Client: The site I'm interested in has a phenylalanine on one of its helices, with charged residues around it. The target is ribose 5-phosphate isomerase B: MKIIIGNDHGAVNLKKQIIKHLETKGFECENIGVDTEDSVDYPDIAKIACEKYIAGGYDYGILCCGTGIGISISANKVDGIRCALPQDSFASHATRAHNNPNFIAFGGRIEYKDKIEDMLDSFFDTEFEGGRHQIRVDKIMAIEK

My starting design is a 79-residue minibinder: GMRASQMFKLVAKLKKKAVAKAKKNGKDEDKVEDLMDLFALKAHNVMRELPDGTISMDEFKKLGKEFKKENGLDPVAHL

Computed backbone of the complex, before any changes:
């Protein structure tokens, strides 16, 4: 499984923690974010990651900023992207099962109630359920027109 | 014990079986799905309060019994 990962300066440590964990699961990670605290604009990061994903060669994307909110909004402006912003391990499980996102976002300055590793496992170890949920995903995509 | 991701995976298997039984018996499949998702949510909330964040099979079955009393569906019937 190959993951494209981007972050702004608000999530350098979180991105490193995520990469470390995903590599223990045997995933290949491509980091297109920043490794320093120097300020960068998260919409530019989101655009780069989402466009590379759409061009092909990645199974999922992960985007991080201070809260995750701005970078998730930015990702969702790119045609073909469904970026979720899960709050905990149940939300991570549920969004995978029901929403079939191709991107997920996290906040580097957020104190999550669950460990980020458990949230990642709850997402990646869950299968999309299909059925009525596919109908809703199709409706989400139809909004883009 | 099971950690959250393992518990969610087990509930997903139990949900498939419960939905299949509901379909065979002409029952509301979507309601069964929604109740199984509610059980996963409630079980995870309990697990967050456990000392190491994991749940034993005995504790999991106990939550199933309580859920059945409150909601009328046995979420662990197919264990």
């Amino acid at each position: 499984m190959k993951i494209i990962i981007g972050n702004d300066h608000g999530a350098v440590n979180l991105k490193k923690q995520i990469i470390k964990h995903l590599e223990t699961k045997g995933f290949e990670c491509e980091n297109i974010g920043v490794d320093t605290e120097d300020s960068v604009d998260y919409p530019d990061i989101a655009k780069i990651a989402c466009e590379k994903y759409i061009a092909g060669g990645y199974d999922y994307g992960i985007l991080c900023c201070g809260t995750g909110i701005g970078i998730s909004i930015s990702a969702n402006k790119v045609d073909g992207i469904r970026c979720a912003l899960p709050q905990d391990s149940f939300a991570s499980h549920a969004t995978r099962a029901h929403n079939n996102p191709n991107f997920i976002a996290f906040g580097g300055r957020i104190e999550y109630k669950d460990k980020i590793e458990d949230m990642l496992d709850s997402f990646f170890d869950t299968e999309f359920e299909g059925g009525r949920h596919q109908i809703r995903v199709d409706k989400i995509m139809a909004i883009e027109k | 014990g099971m950690r959250a991701s393992q518990m969610f995976k087990l509930v997903a298997k139990l949900k498939k079986k419960a939905v299949a039984k509901a379909k065979k018996n002409g029952k509301d499949e979507d309601k069964v799905e929604d109740l199984m998702d509610l059980f996963a949510l409630k079980a995870h909330n309990v697990m967050r309060e456990l000392p190491d964040g994991t749940i034993s099979m005995d504790e999991f079955k106990k939550l199933g019994k309580e859920f059945k009393k409150e909601n009328g569906l046995d979420p662990v019937a197919h264990l």

Consultant: That is the target's Phe90, which meets Phe8 from the binder's first helix and Leu41 from its second. Elsewhere, the binder makes salt bridges to the target's Asp88, Asp114, Asp121, Glu129 and Arg132. All the structures and outcomes here are computed predictions about the interface, not measurements.

Client: Does the first step, H44W in the second helix, leave affinity intact?

Consultant: No, predicted affinity drops. The binder's His44 rests against the target's Ser89. Tryptophan lies against the target's Asp88 and Phe90 instead, and the binder's Arg48 loses its salt bridge to Asp88. The larger ring may disturb that pairing, and the starting design stays.

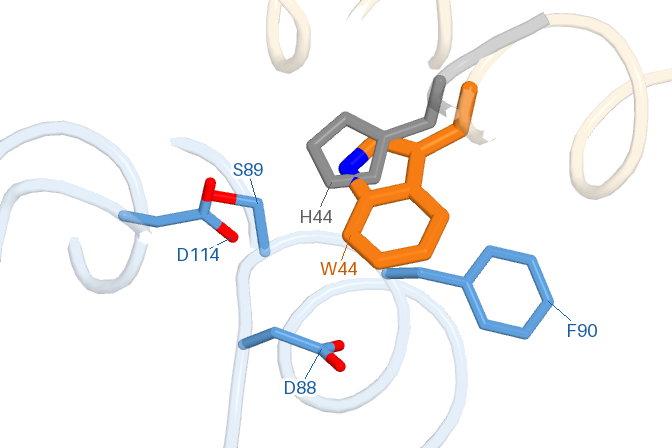
H44W, with the old side chain in gray, the new one in orange and the target's Asp88, Ser89, Phe90 and Asp114 in blue. In every panel, a dashed line is a polar contact in that particular model; the description keeps to bonds found in a majority of the models.

Client: Is the binder worse after A4N, in the first helix?

Consultant: No, it is predicted to bind about the same, so the mutation is set aside. Alanine only grazes the target's Ser89 and Ser122, while asparagine settles against Ser89. The binder's His44 trades Ser89 for contact with the target's Asp88 and a hydrogen bond to Asp114, with no apparent net gain.

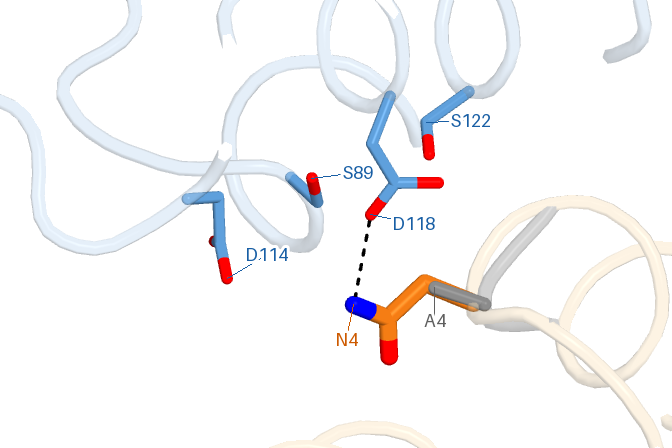
A4N beside the target's Ser89, Asp114, Asp118 and Ser122.

Client: Could you say whether L41Q, in the second helix, is favourable?

Consultant: It is neutral in the prediction, and leucine stays. Glutamine leans on the target's Phe90 as leucine does, so its methylene groups may supply enough of the same contact.

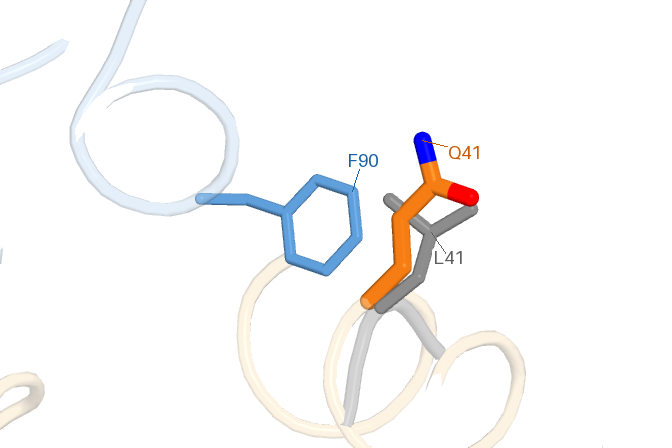
L41Q with the target's Phe90.

Client: What happens to binding if we go with D37A, on the same helix?

Consultant: Predicted binding gets weaker. The binder's Asp37 hydrogen-bonds to the target's His98, whereas alanine scarcely reaches His98 or Phe90. That bond seems worth more than relief from the like charge of the target's nearby Glu129.

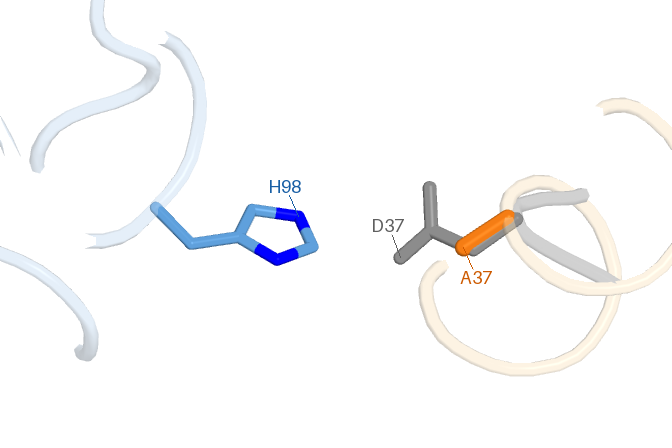
D37A with the target's His98.

Client: Predict the outcome of A4L, in the first helix, on complex formation.

Consultant: Complex formation is predicted to be strongly disfavoured. Leucine swaps alanine's faint contacts for one with the target's Asp118, and the binder's His44 changes partners as it does with A4N. A branched, greasy group may fit poorly beside that carboxylate, but the contacts don't explain so large a loss.

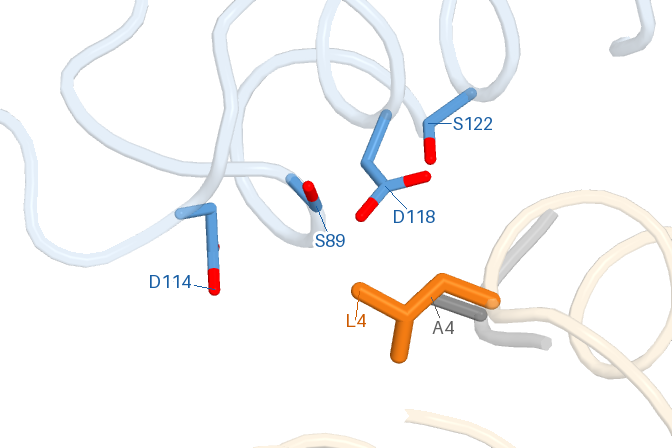
A4L among the target's Ser89, Asp114, Asp118 and Ser122.

Client: Could R3E, in the loop before the first helix, weaken the interaction?

Consultant: Yes, it is expected to weaken it. The binder's Arg3 forms a salt bridge with the target's Asp121. Glutamate gives that up and brings a negative charge near both Asp118 and Asp121, probably turning attraction into repulsion.

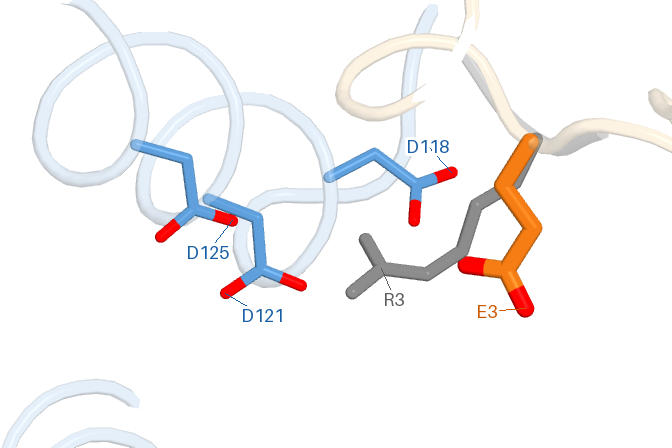
R3E with the target's Asp118, Asp121 and Asp125.

Client: Does S5H, in the first helix, leave affinity intact?

Consultant: Yes, modelled affinity is intact. Histidine keeps serine's contact with the target's Asp121, touches Ser122 and hydrogen-bonds to Asp125. These additions may only repay the cost of taking polar groups out of water, and serine stays.

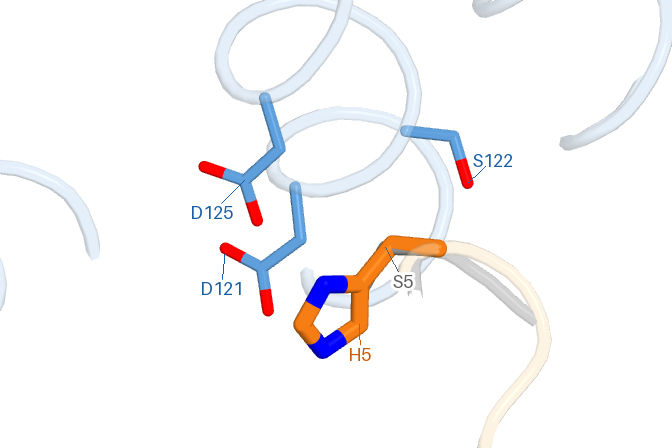
S5H alongside the target's Asp121, Ser122 and Asp125.

Client: With A40V in the second helix, is the binder worse than the best design so far?

Consultant: Yes, it is predicted to bind far worse. Alanine just brushes the target's Phe90, while valine presses against it. My inference is that there is too little room beside the ring for a branched side chain.

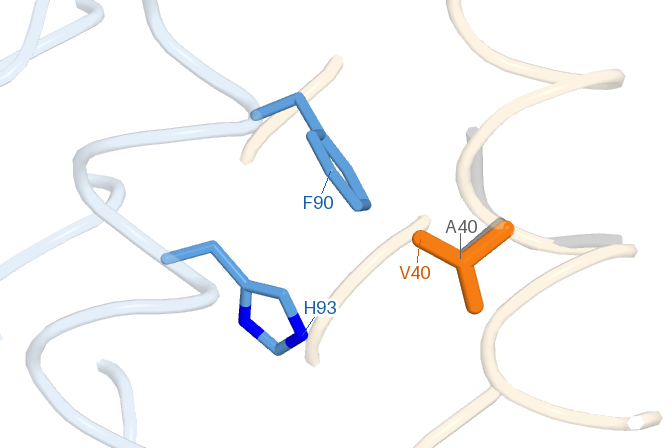
A40V near the target's Phe90 and His93.

Client: Is F8R, in the first helix, a favourable mutation?

Consultant: No, it is computed to be very unfavourable. The binder's Phe8 nestles among the target's Ser89, Phe90, His93 and Ser122. With arginine there is no reliable placement, so I can't describe new contacts. Replacing a sheltered aromatic ring with a charge plausibly removes an anchor.

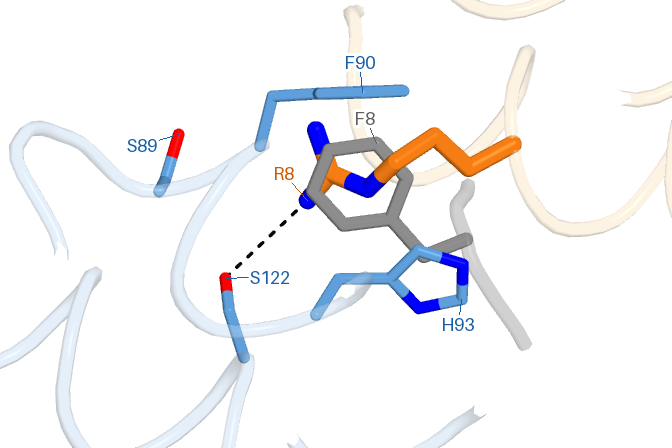
F8R with the target's Ser89, Phe90, His93 and Ser122.

Client: What happens if this step is E33Q, in the second helix?

Consultant: Predicted binding is roughly unchanged. The binder's Glu33 has a salt bridge to the target's Arg132 but sits near the target's Glu129, another acid. Glutamine touches and hydrogen-bonds to Arg132 without that charge, so lost attraction and lost repulsion may cancel.

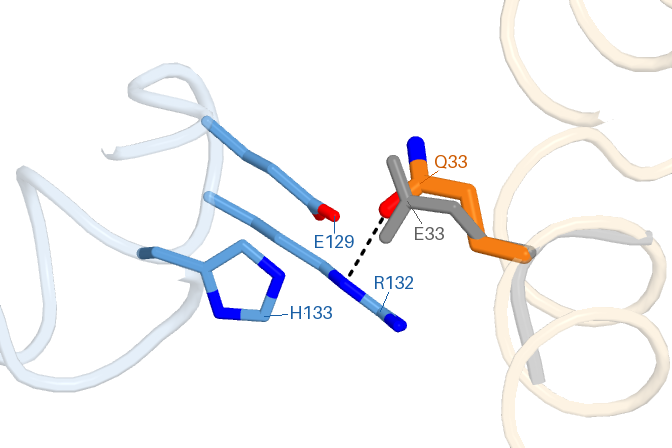
E33Q with the target's Glu129, Arg132 and His133.

Client: Predict how D30W, on that helix too, affects complex formation.

Consultant: It is predicted to leave it unaffected. Aspartate both lies against the target's Arg132 and pairs with its charge, while tryptophan keeps only the contact. An aromatic face beside arginine may compensate. The starting sequence is still the best design so far.

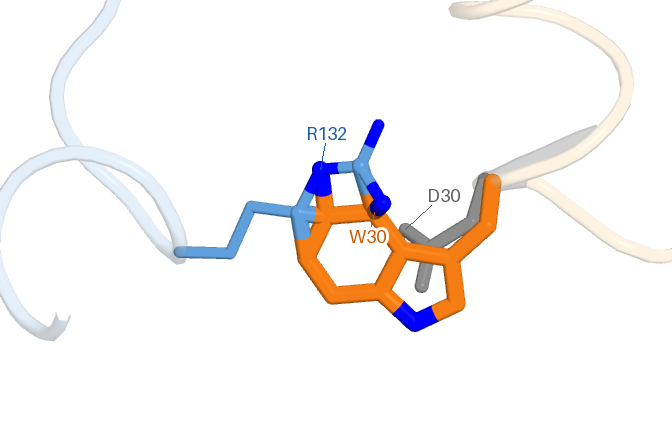
D30W beside the target's Arg132.

Client: Could H44L, in the second helix, weaken the interaction?

Consultant: Unlikely; it is expected to stay similar, and histidine remains. Leucine preserves the contact with the target's Ser89 and adds Phe90. Unlike tryptophan, it spares the bridge from the binder's Arg48 to the target's Asp88, which may be why it is tolerated.

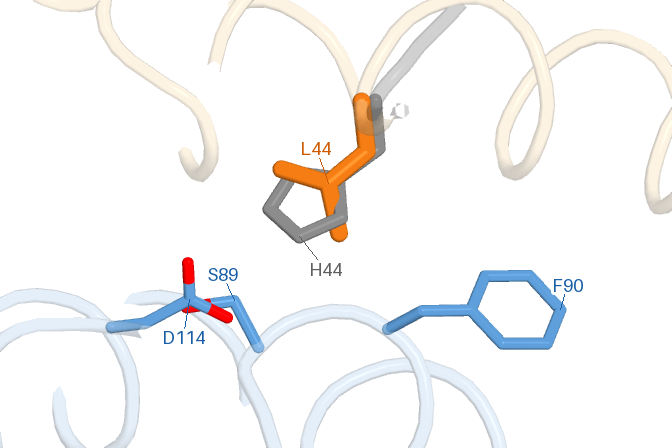
H44L with the target's Ser89, Phe90 and Asp114.

Client: Does A4F, in the first helix, leave affinity intact?

Consultant: Predicted affinity actually increases, making this the best design so far. Where alanine hardly meets the target, phenylalanine spans its Ser89, Asp114 and Asp118. The binder's His44 gains contact with the target's Asp88 and a hydrogen bond to Asp114. The design comes out ahead even though the binder's Arg3 loses its bridge to the target's Asp121 and nears the like-charged Lys115.

Asparagine and leucine at position 4 give His44 the same new partners, so those alone can't explain it. Perhaps the flat ring fits this surface better, and of the three only phenylalanine lets His44 stay against Ser89.

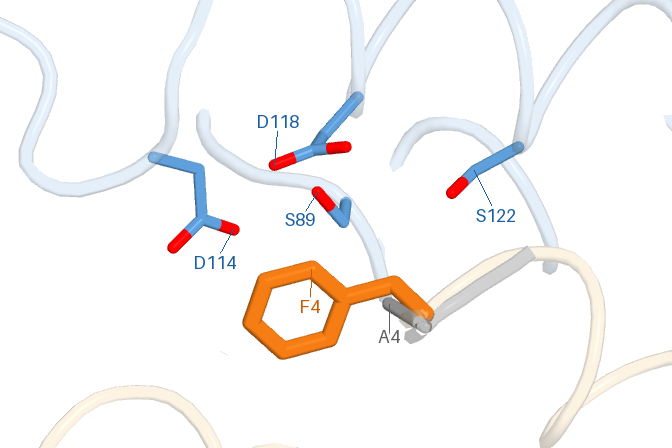
A4F among the target's Ser89, Asp114, Asp118 and Ser122.

Client: Carrying A4F forward, is the binder worse after E33A in the second helix?

Consultant: No, it is predicted to bind about the same, so glutamate stays. In this design the binder's Glu33 bridges to the target's Arg132 and hydrogen-bonds to His133, while alanine only skims Arg132. As with glutamine, removing a charge near the target's Glu129 may offset the loss.

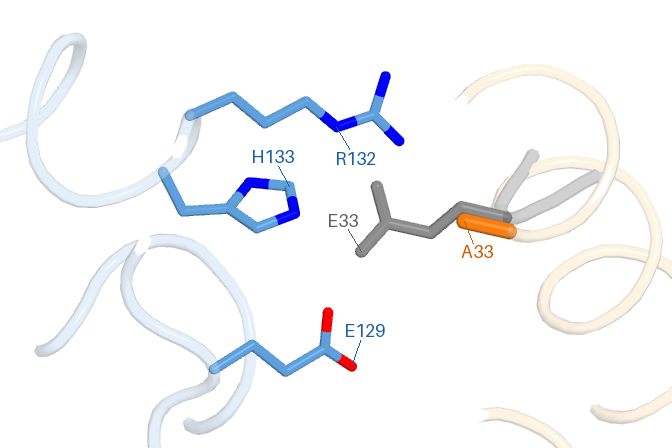
E33A with the target's Glu129, Arg132 and His133.

Client: Could you say whether R48Y, further along the second helix, is favourable?

Consultant: It is predicted to be unfavourable and is dropped. The binder's Arg48 bridges to the target's Asp88 and Asp114 and lies along Lys113. Tyrosine contacts Lys113 and Asp114 and hydrogen-bonds to the latter, but forms neither bridge. Its bulky ring may be an awkward substitute here, despite a new contact between the binder's Lys15 and the target's Glu129.

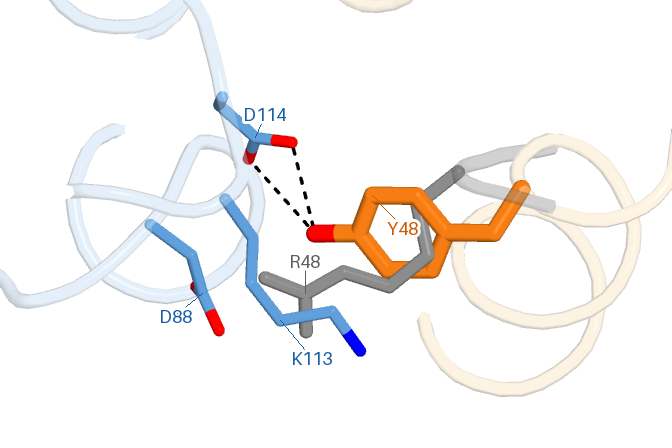
R48Y with the target's Asp88, Lys113 and Asp114.

Client: What happens to binding if we go with R48Q instead?

Consultant: It is predicted to improve, and the mutation is kept. Glutamine also gives up both bridges, touching the target's Lys113 and Asp114 and hydrogen-bonding to Asp114. Tyrosine does the same, so neither these contacts nor the lost charge explains the difference. The smaller, flexible amide may let its neighbours settle, since the binder's His44 now hydrogen-bonds to the backbone of the target's Phe90.

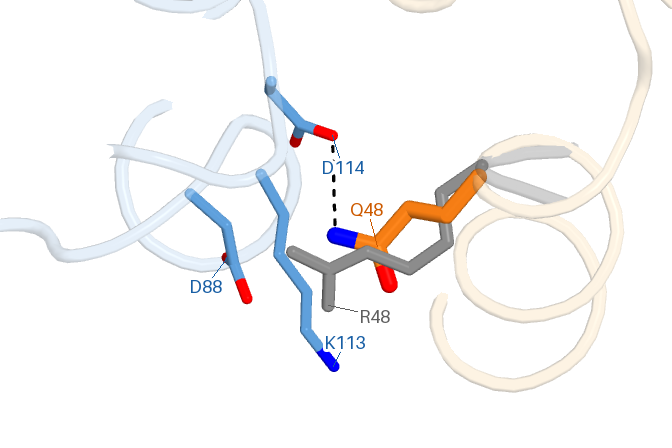
R48Q with the target's Asp88, Lys113 and Asp114.

Client: Which design is best overall?

Consultant: The one with A4F and R48Q. It is predicted to bind better than the start, and its interface is modelled with confidence: GMRFSQMFKLVAKLKKKAVAKAKKNGKDEDKVEDLMDLFALKAHNVMQELPDGTISMDEFKKLGKEFKKENGLDPVAHL

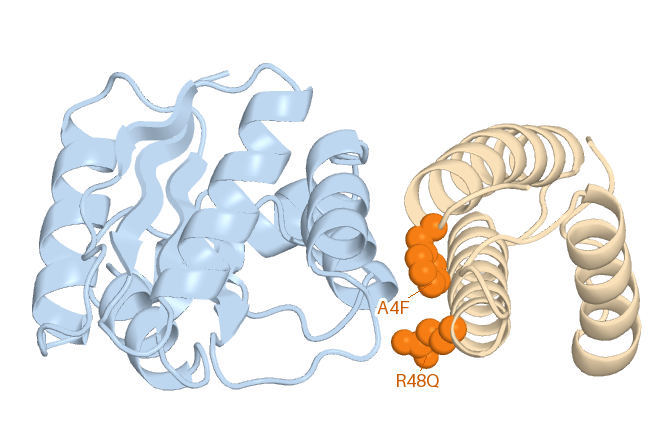
The whole final complex, with the target in pale blue, the binder in pale orange and the A4F and R48Q side chains as orange spheres.

Client: So what does this target want from a binder?

Consultant: The predictions favour two phenylalanines on the binder's first helix: Phe8 against the target's Phe90 and His93, and Phe4 across its Ser89, Asp114 and Asp118. On the second helix they favour a small Ala40 beside the target's Phe90, Asp37 to hydrogen-bond with its His98, and His44 and Gln48 to hydrogen-bond with its Asp114. Arginine suits binder position 3 better than glutamate, and finally pairs with the target's Asp118.

Binder positions 5, 30, 33 and 41 tolerate the mutations tried, as 44 does leucine, without predicted gain. The predictions argue against arginine at 8, an acid at 3, alanine at 37, leucine at 4, valine at 40, tryptophan at 44 and tyrosine at 48. Several of those add contact and still fare worse, so shape appears to matter more here than simply touching more of the target.